The starting design is a 118-residue nanobody modelled against an HTH arsR-type domain-containing protein, where it sits across a patch of helices, strands and connecting loops.

Target sequence: MSQFNEMNRHATAAASLLKALAHPERLMVLCQLVEGEKGVGELLARSQLGQSAFSQQLSVLKRQGLVRSRKVSQQIYYSLVSEAAADVLAALQTHFCHSENKESR

Starting nanobody: EVQLVESGGGLVQPGGSLTLSCAASGSISRIALAAWYRQAPGKKRELVAGIWSGGLTFYADSVKGRFTISRDNAKNSVYLQMNSLRAEDTAVYYCAVRLSYENPELHWGQGTLVTVSS

In silico complex, binder last:
């Protein structure tokens, strides 16, 4: 009984994480934040979204506990704060940054 | 509190190699992120390389293929292997660590000087 309940809680948490990652713009924000804290202006400059739509994506990441914001004067900065997200990004880096070119000889 | 001690800096010729080390001590349960930054005279401090506890690495474009970051969690140590060194790599190199995923505050070492000249 408790083992089954723990499996169900773990599956629910994992699915929530994966749903938060399942968006190209959210993945691009997270990949930038792997390198450290970034201002919202810098993140927006590299996005194809308008400001309102971009803010919605940051809100999703923040509600899911993947990023943290802090305000300094008139500027807002974001940081990656989820170990699970970093681990998933590591796995994606392995598969999408080490492409088939090495095997096509 | 945590203390970071960098070592391995020095004078090296262009094309040469150095290994920088950073030893962390104090009240440390683990290091979530370890990174190397550098600051050349008259320039802003810039990211060089970093490594997360799960093995995710990242590098500045200027050092990709030449520098390799690694870590030894048992020793609370972080390393930067620098190969094919160039004059523009001359800087003070700083170790920085983040002690948890939940708190993004960085802790900094005192720096170690790397000079690349003929």
């Amino acid at each position: 009984m408790s083992q089954f309940n723990e499996m169900n809680r773990h599956a629910t948490a994992a699915a929530s994480l994966l749903k938060a990652l399942a968006h190209p713009e959210r993945l691009m924000v997270l990949c930038q934040l792997v390198e450290g804290e970034k201002g919202v202006g810098e993140l927006l400059a590299r996005s194809q979204l308008g400001q309102s739509a971009f803010s919605q994506q940051l809100s999703v990441l923040k509600r899911q506990g993947l990023v943290r914001s802090r305000k300094v004067s008139q500027q807002i900065y974001y940081s990656l704060v989820s170990e699970a997200a970093a681990d998933v990004l590591a796995a994606l880096q392995t598969h999408f940054c080490h492409s088939e070119n090495k095997e096509s000889r | 509190e945590v203390q970071l001690v960098e070592s391995g800096g020095g004078l090296v010729q262009p094309g040469g190699s150095l290994t920088l080390s950073c030893a962390a001590s104090g009240s440390i349960s683990r290091i979530a992120l370890a990174a190397w930054y550098r600051q050349a005279p008259g320039k802003k401090r810039e990211l060089v390389a970093g490594i997360w506890s799960g093995g995710l690495t990242f590098y500045a474009d200027s050092v990709k293929g030449r520098f390799t970051i690694s870590r030894d969690n048992a020793k609370n140590s972080v390393y930067l292997q620098m190969n094919s060194l160039r004059a523009e790599d001359t800087a003070v190199y700083y170790c920085a660590v983040r002690l948890s995923y939940e708190n993004p505050e960085l802790h900094w070492g005192q720096g170690t000087l790397v000079t690349v000249s003929s």

Residues are numbered sequentially along each chain, without an antibody numbering scheme. The binder's CDR2 (W52, L56, T57 and F58) covers a largely helical surface around target V34, E35 and Q93, and framework L47 also meets E35. Its CDR3 (R98, Y101, E102 and P104) lies along target R68 and S79 through E83, while R30 of CDR1 forms a salt bridge with E83.

Every structure and binding effect here is a computed estimate, plausible perhaps, but never measured. Each mutant is made from, and compared with, the best design so far, called the template.

## P104→I

Q: Would P104→I be considered an affinity-maturing change?

A: Yes, it is predicted to mature affinity, and it enters the template. The CDR3 proline rests against target R68 and S79, whereas isoleucine only grazes those residues and E37, R70 and V81. These light contacts do not explain the gain; removing proline's backbone constraint may help the loop settle.

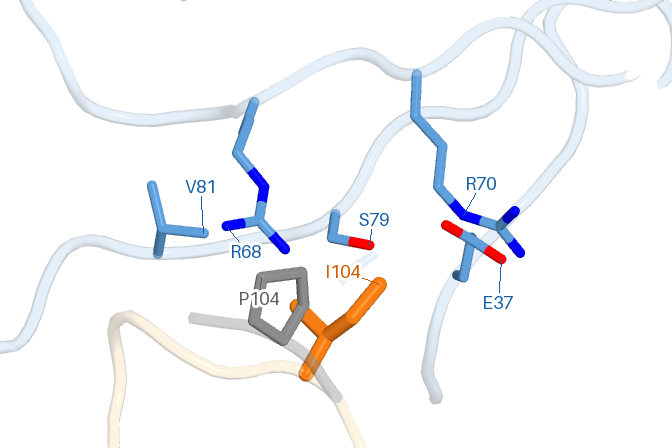
P104→I, with the old side chain in gray, the new one in orange, and target E37, R68, R70, S79 and V81 in blue. In every panel, a dashed line is a polar contact in that particular model; the description keeps to bonds found in a majority of the models.

## F58→Y

Q: Could you tell me whether F58→Y tends to improve or spoil binding?

A: It tends to spoil predicted binding, so F58 stays. This CDR2 phenylalanine lies against target V34 and E35. Tyrosine keeps the E35 contact and adds a hydrogen bond to it, but leaves V34. The new polar bond apparently fails to repay the lost hydrophobic packing.

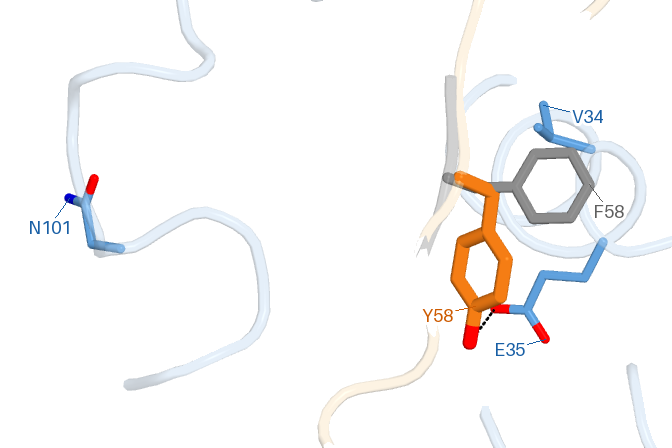
F58→Y beside target V34 and E35.

## L56→H

Q: Does L56→H improve binding, or is it a liability?

A: It is a severe predicted liability, and L56 stays. The CDR2 leucine nestles among target V34, L89, A90 and Q93. Histidine retains V34 and A90 and hydrogen-bonds to Q93, but loses L89, and the nanobody shifts. Binder T57 loses its hydrogen bonds to Q93 and binder Y101 leaves target A86, although binder F58 and I104 gain packing against target G36 and R68, respectively. A polar ring probably suits this mostly nonpolar patch poorly.

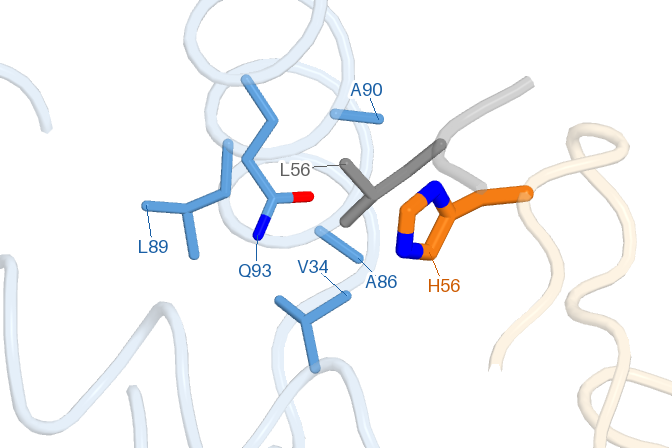
L56→H among target V34, A86, L89, A90 and Q93.

## I104→V

Q: Would I104→V count as affinity maturation?

A: No, predicted affinity stays about flat, and the template keeps I104. Valine settles against target R68 and S79, which isoleucine only brushes. Proline makes those same contacts, so the shared character of valine and isoleucine, both branched and aliphatic, may matter more than what they touch.

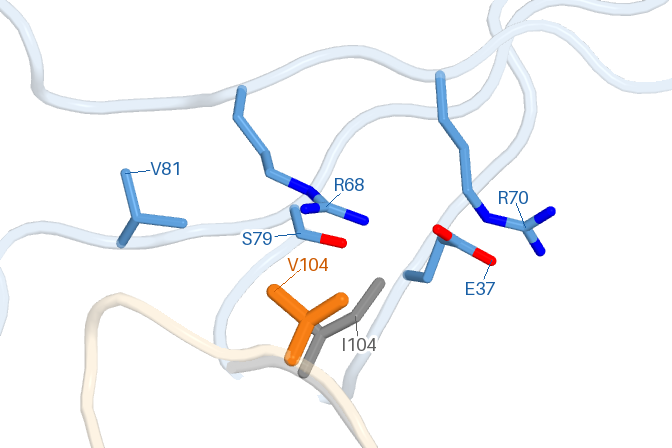
I104→V near target E37, R68, R70, S79 and V81.

## L56→Y

Q: Does L56→Y tend to improve binding or spoil it?

A: In the model it tends to spoil it, and the mutation is dropped. Tyrosine reaches the same target residues as leucine, V34, L89, A90 and Q93, but neighboring binder T57 loses its side-chain hydrogen bond to Q93. The larger ring may cover the patch at the price of disturbing its surroundings.

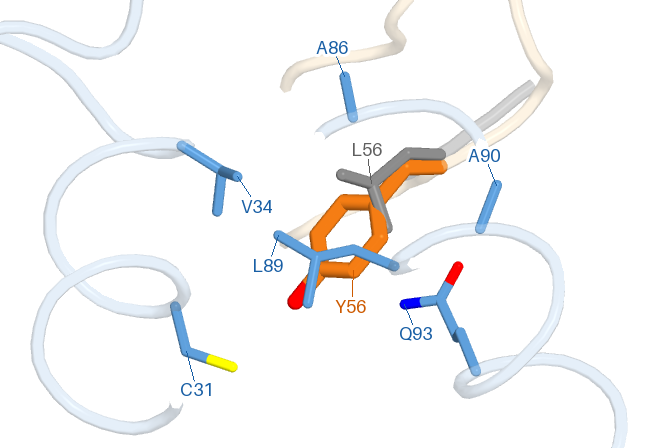
L56→Y with target C31, V34, A86, L89, A90 and Q93.

## Y101→K

Q: Is Y101→K an aid to binding or a liability?

A: It is a major liability in the prediction, so Y101 stays. This CDR3 tyrosine spreads over target V81, S82, E83 and A86. With lysine, the nanobody cannot be placed reliably. A positive charge near E83 might look attractive, but a flexible chain seems a poor substitute for the ring's broad surface.

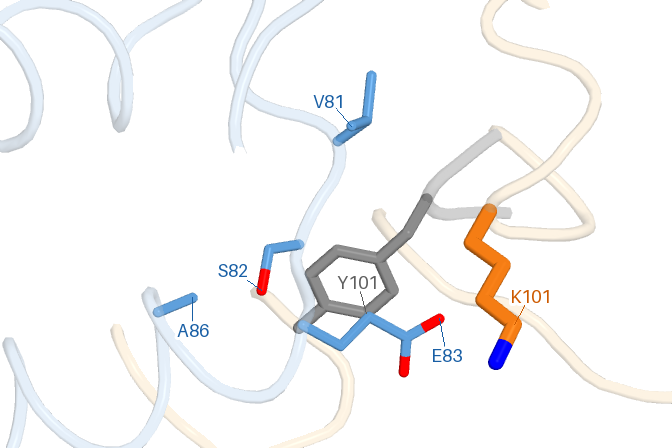
Y101→K beside target V81, S82, E83 and A86.

## Y101→V

Q: Would Y101→V be an affinity-maturing mutation?

A: No, it sharply erodes predicted affinity and is discarded. Valine touches target V81 and E83 but gives up tyrosine's contacts with S82 and A86. Elsewhere, binder W52 trades its packing against target V34 for A86, and binder S53 gains a hydrogen bond to E83. Valine is probably too small to preserve the original fit.

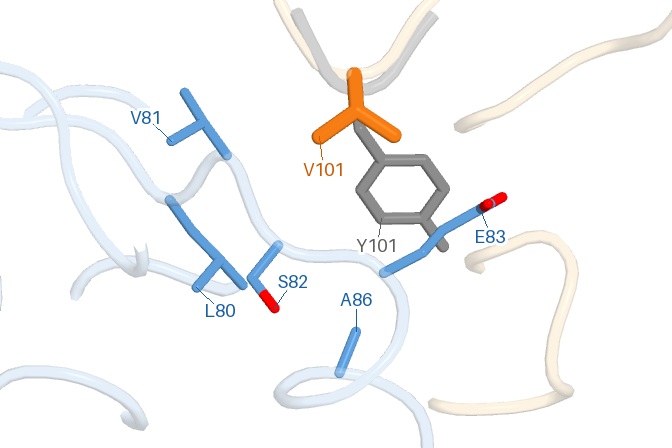
Y101→V with target L80, V81, S82, E83 and A86.

## L106→D

Q: Could you say whether L106→D tends to improve or spoil binding?

A: It tends to spoil modelled binding badly, and L106 stays. This CDR3 leucine makes no lasting contact with the target, yet aspartate leaves the binding arrangement uncertain. Interface contacts cannot explain this. Perhaps the leucine supports the loop's shape in a way that a charged residue cannot.

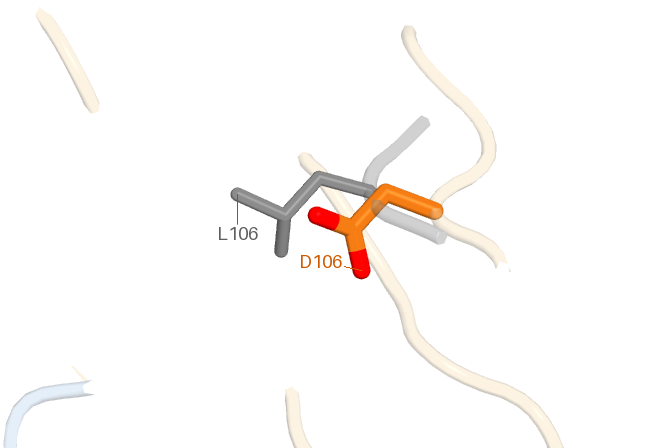
L106→D, with no target residue close enough to be drawn.

## W52→S

Q: Does W52→S improve binding, or is it a liability?

A: It is predicted to be a serious liability and is set aside. The CDR2 tryptophan hydrogen-bonds to the backbone of target V34 and presses against V34 and L80. With serine, no dependable complex emerges. Its hydroxyl can donate a hydrogen bond, but presumably the side chain lacks the necessary reach and bulk.

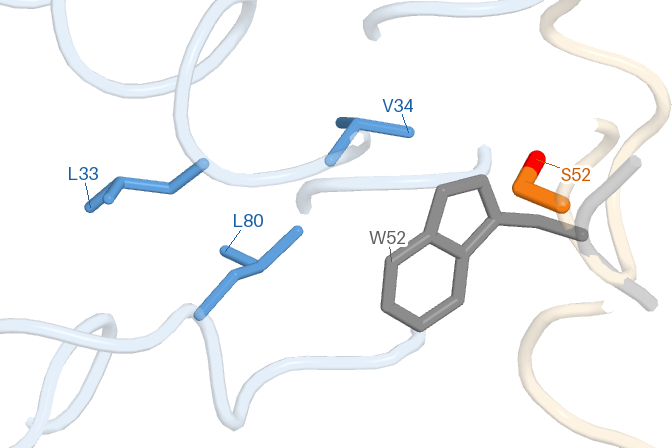
W52→S near target L33, V34 and L80.

## Y101→F

Q: Would Y101→F be considered affinity-maturing?

A: No, computed affinity is roughly unchanged, and the template keeps Y101. Phenylalanine preserves the contacts with target V81, S82 and E83, though not A86. Set beside lysine and valine, this suggests that the aromatic ring does the work and the hydroxyl is dispensable.

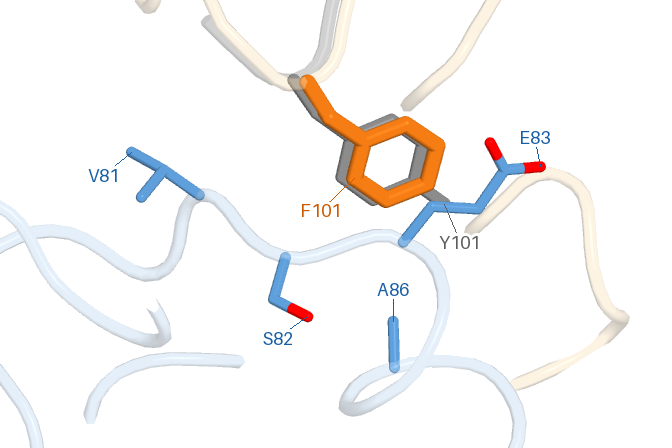
Y101→F alongside target V81, S82, E83 and A86.

## L56→S

Q: Is L56→S likely to improve or spoil binding?

A: It is expected to spoil it severely, so leucine remains. Leucine spans target V34, L89, A90 and Q93, whereas the serine mutant has no trustworthy placement on the target. A small polar side chain probably leaves this patch uncovered. Together with histidine and tyrosine, it points to a need for both hydrophobicity and the appropriate shape.

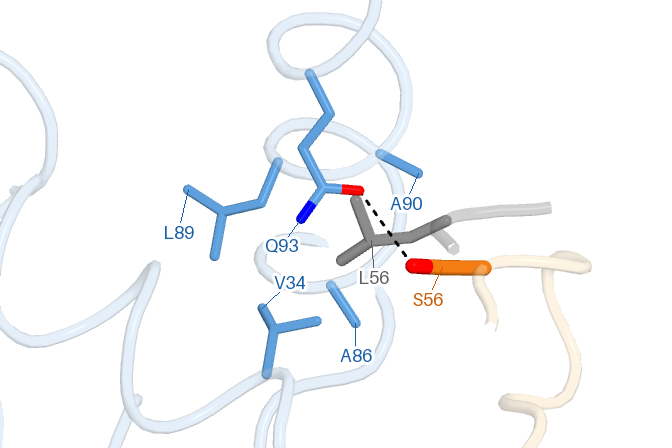
L56→S amid target V34, A86, L89, A90 and Q93.

## W52→R

Q: Does W52→R help binding, or is it a liability?

A: It is a large liability for predicted binding and is not kept. Tryptophan engages target V34 and L80, but with arginine the model cannot settle on a complex. Arginine is long and can donate hydrogen bonds, so reach alone seems insufficient; its charge may be unwelcome beside these nonpolar residues.

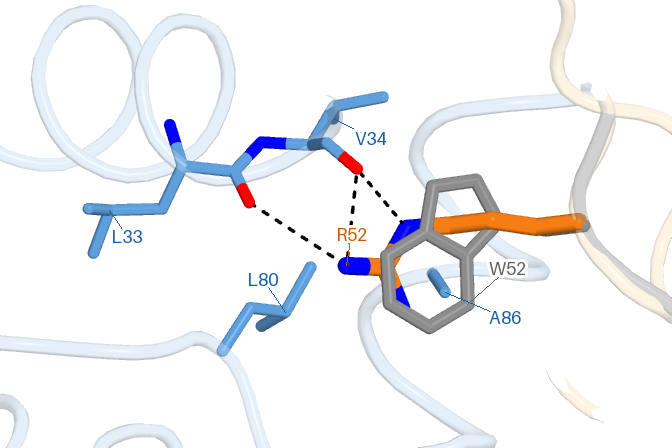
W52→R with target L33, V34, L80 and A86.

## R30→S

Q: Would R30→S qualify as an affinity-maturing change?

A: No, predicted affinity stays about level, and R30 remains in the template. The CDR1 arginine's salt bridge with target E83 disappears, and serine makes no persistent contact in its place. The bridge apparently adds little, as often happens when water competes for the charged groups.

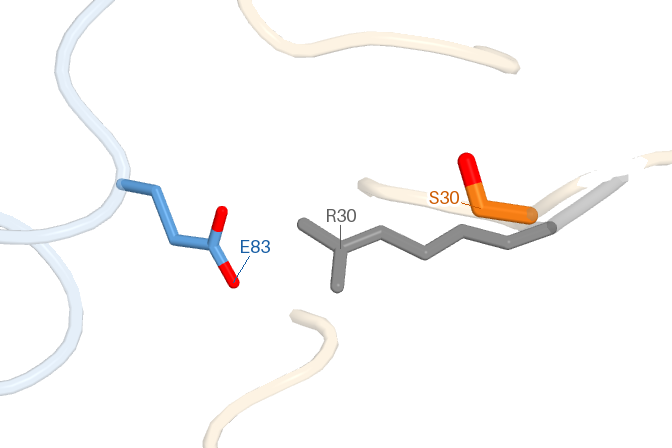
R30→S near target E83.

## I104→F

Q: Could you tell me whether I104→F tends to improve or spoil binding?

A: It tends to spoil computed binding, so I104 stays. Phenylalanine leans on target R68, S79 and V81, which isoleucine merely skims, but binder W52 loses its packing against target V34. Extra bulk in CDR3 may therefore compromise the fit of CDR2, consistent with the smaller valine being tolerated.

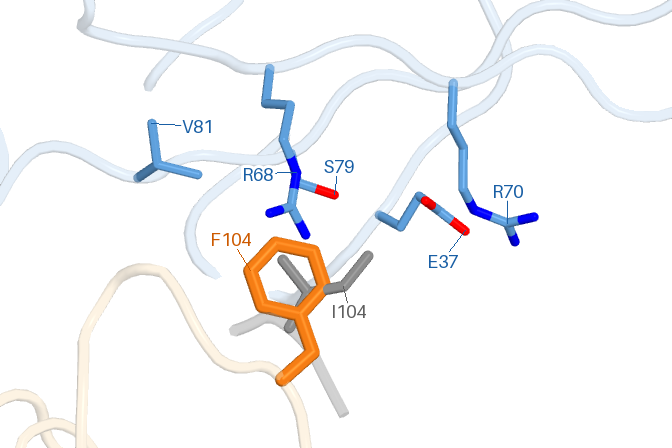
I104→F beside target E37, R68, R70, S79 and V81.

## T57→Y

Q: Does T57→Y improve binding, or is it a liability?

A: It improves predicted binding and joins I104 in the template. The CDR2 threonine hydrogen-bonds to target Q93 through both backbone and side chain. Tyrosine keeps the backbone bond and replaces the other with packing against Q93. A broad ring against this helix may be worth more than the small polar contact.

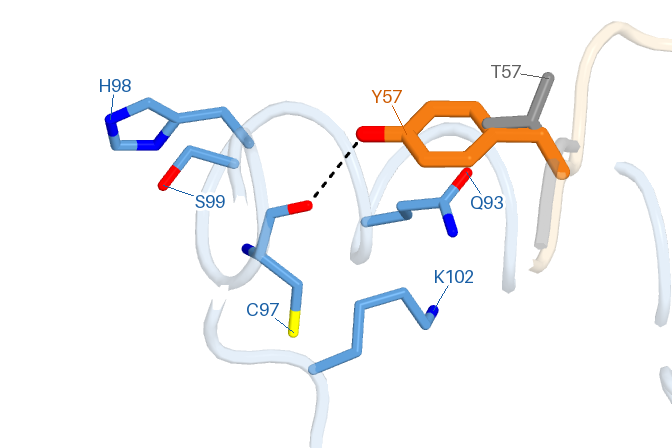
T57→Y with target Q93, C97, H98, S99 and K102.

## W52→Y

Q: Would W52→Y be considered an affinity-maturing change?

A: Yes, it matures affinity in the model and is carried forward. Like tryptophan, tyrosine lies against target V34 and hydrogen-bonds to its backbone. The contact with target L80 goes, as does that between binder Y101 and target V81, so the contacts do not explain the gain. Unlike serine or arginine, tyrosine remains an aromatic hydrogen-bond donor, and its smaller ring may fit more comfortably than tryptophan's.

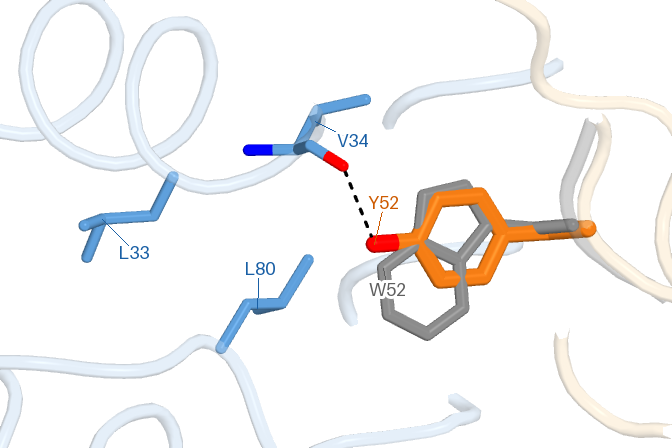
W52→Y beside target L33, V34 and L80.

## The resulting design

The best design overall is P104→I + T57→Y + W52→Y. It is predicted to bind far better than the starting nanobody, and its interface is modelled with confidence.

Final sequence: EVQLVESGGGLVQPGGSLTLSCAASGSISRIALAAWYRQAPGKKRELVAGIYSGGLYFYADSVKGRFTISRDNAKNSVYLQMNSLRAEDTAVYYCAVRLSYENIELHWGQGTLVTVSS

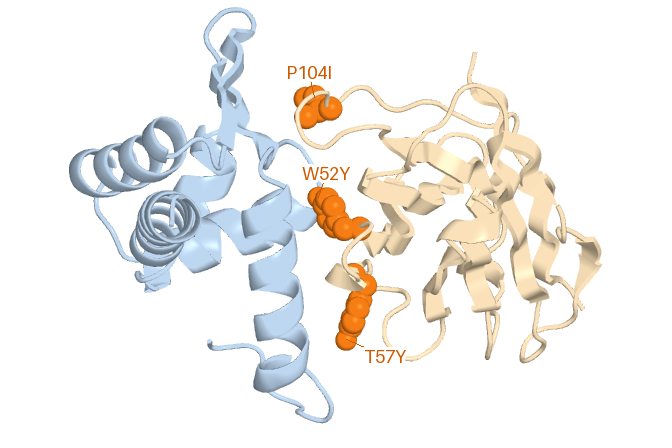
The whole final complex, with the target in pale blue, the binder in pale orange, and the side chains from P104→I + T57→Y + W52→Y as orange spheres.

## What this target wants

The predictions favor an interface carried by binder positions 52, 56 and 101. Position 52 does best with an aromatic donor to the backbone of target V34, tyrosine ahead of tryptophan. Position 56 prefers leucine against target V34, L89 and A90, and position 101 needs a ring, tyrosine or phenylalanine, over target S82 and E83.

Around these, the predictions favor tyrosine at binder 57 against target Q93, phenylalanine at 58 against target V34 and E35, and isoleucine or valine at 104. Binder R30's salt bridge appears optional.

They disfavor small or positively charged replacements at binder 52 and 101, serine or the polar rings of histidine and tyrosine at 56, an added hydroxyl at 58, and proline or phenylalanine at 104. They also warn against aspartate at binder 106, even though the leucine there has no stable contact with the target.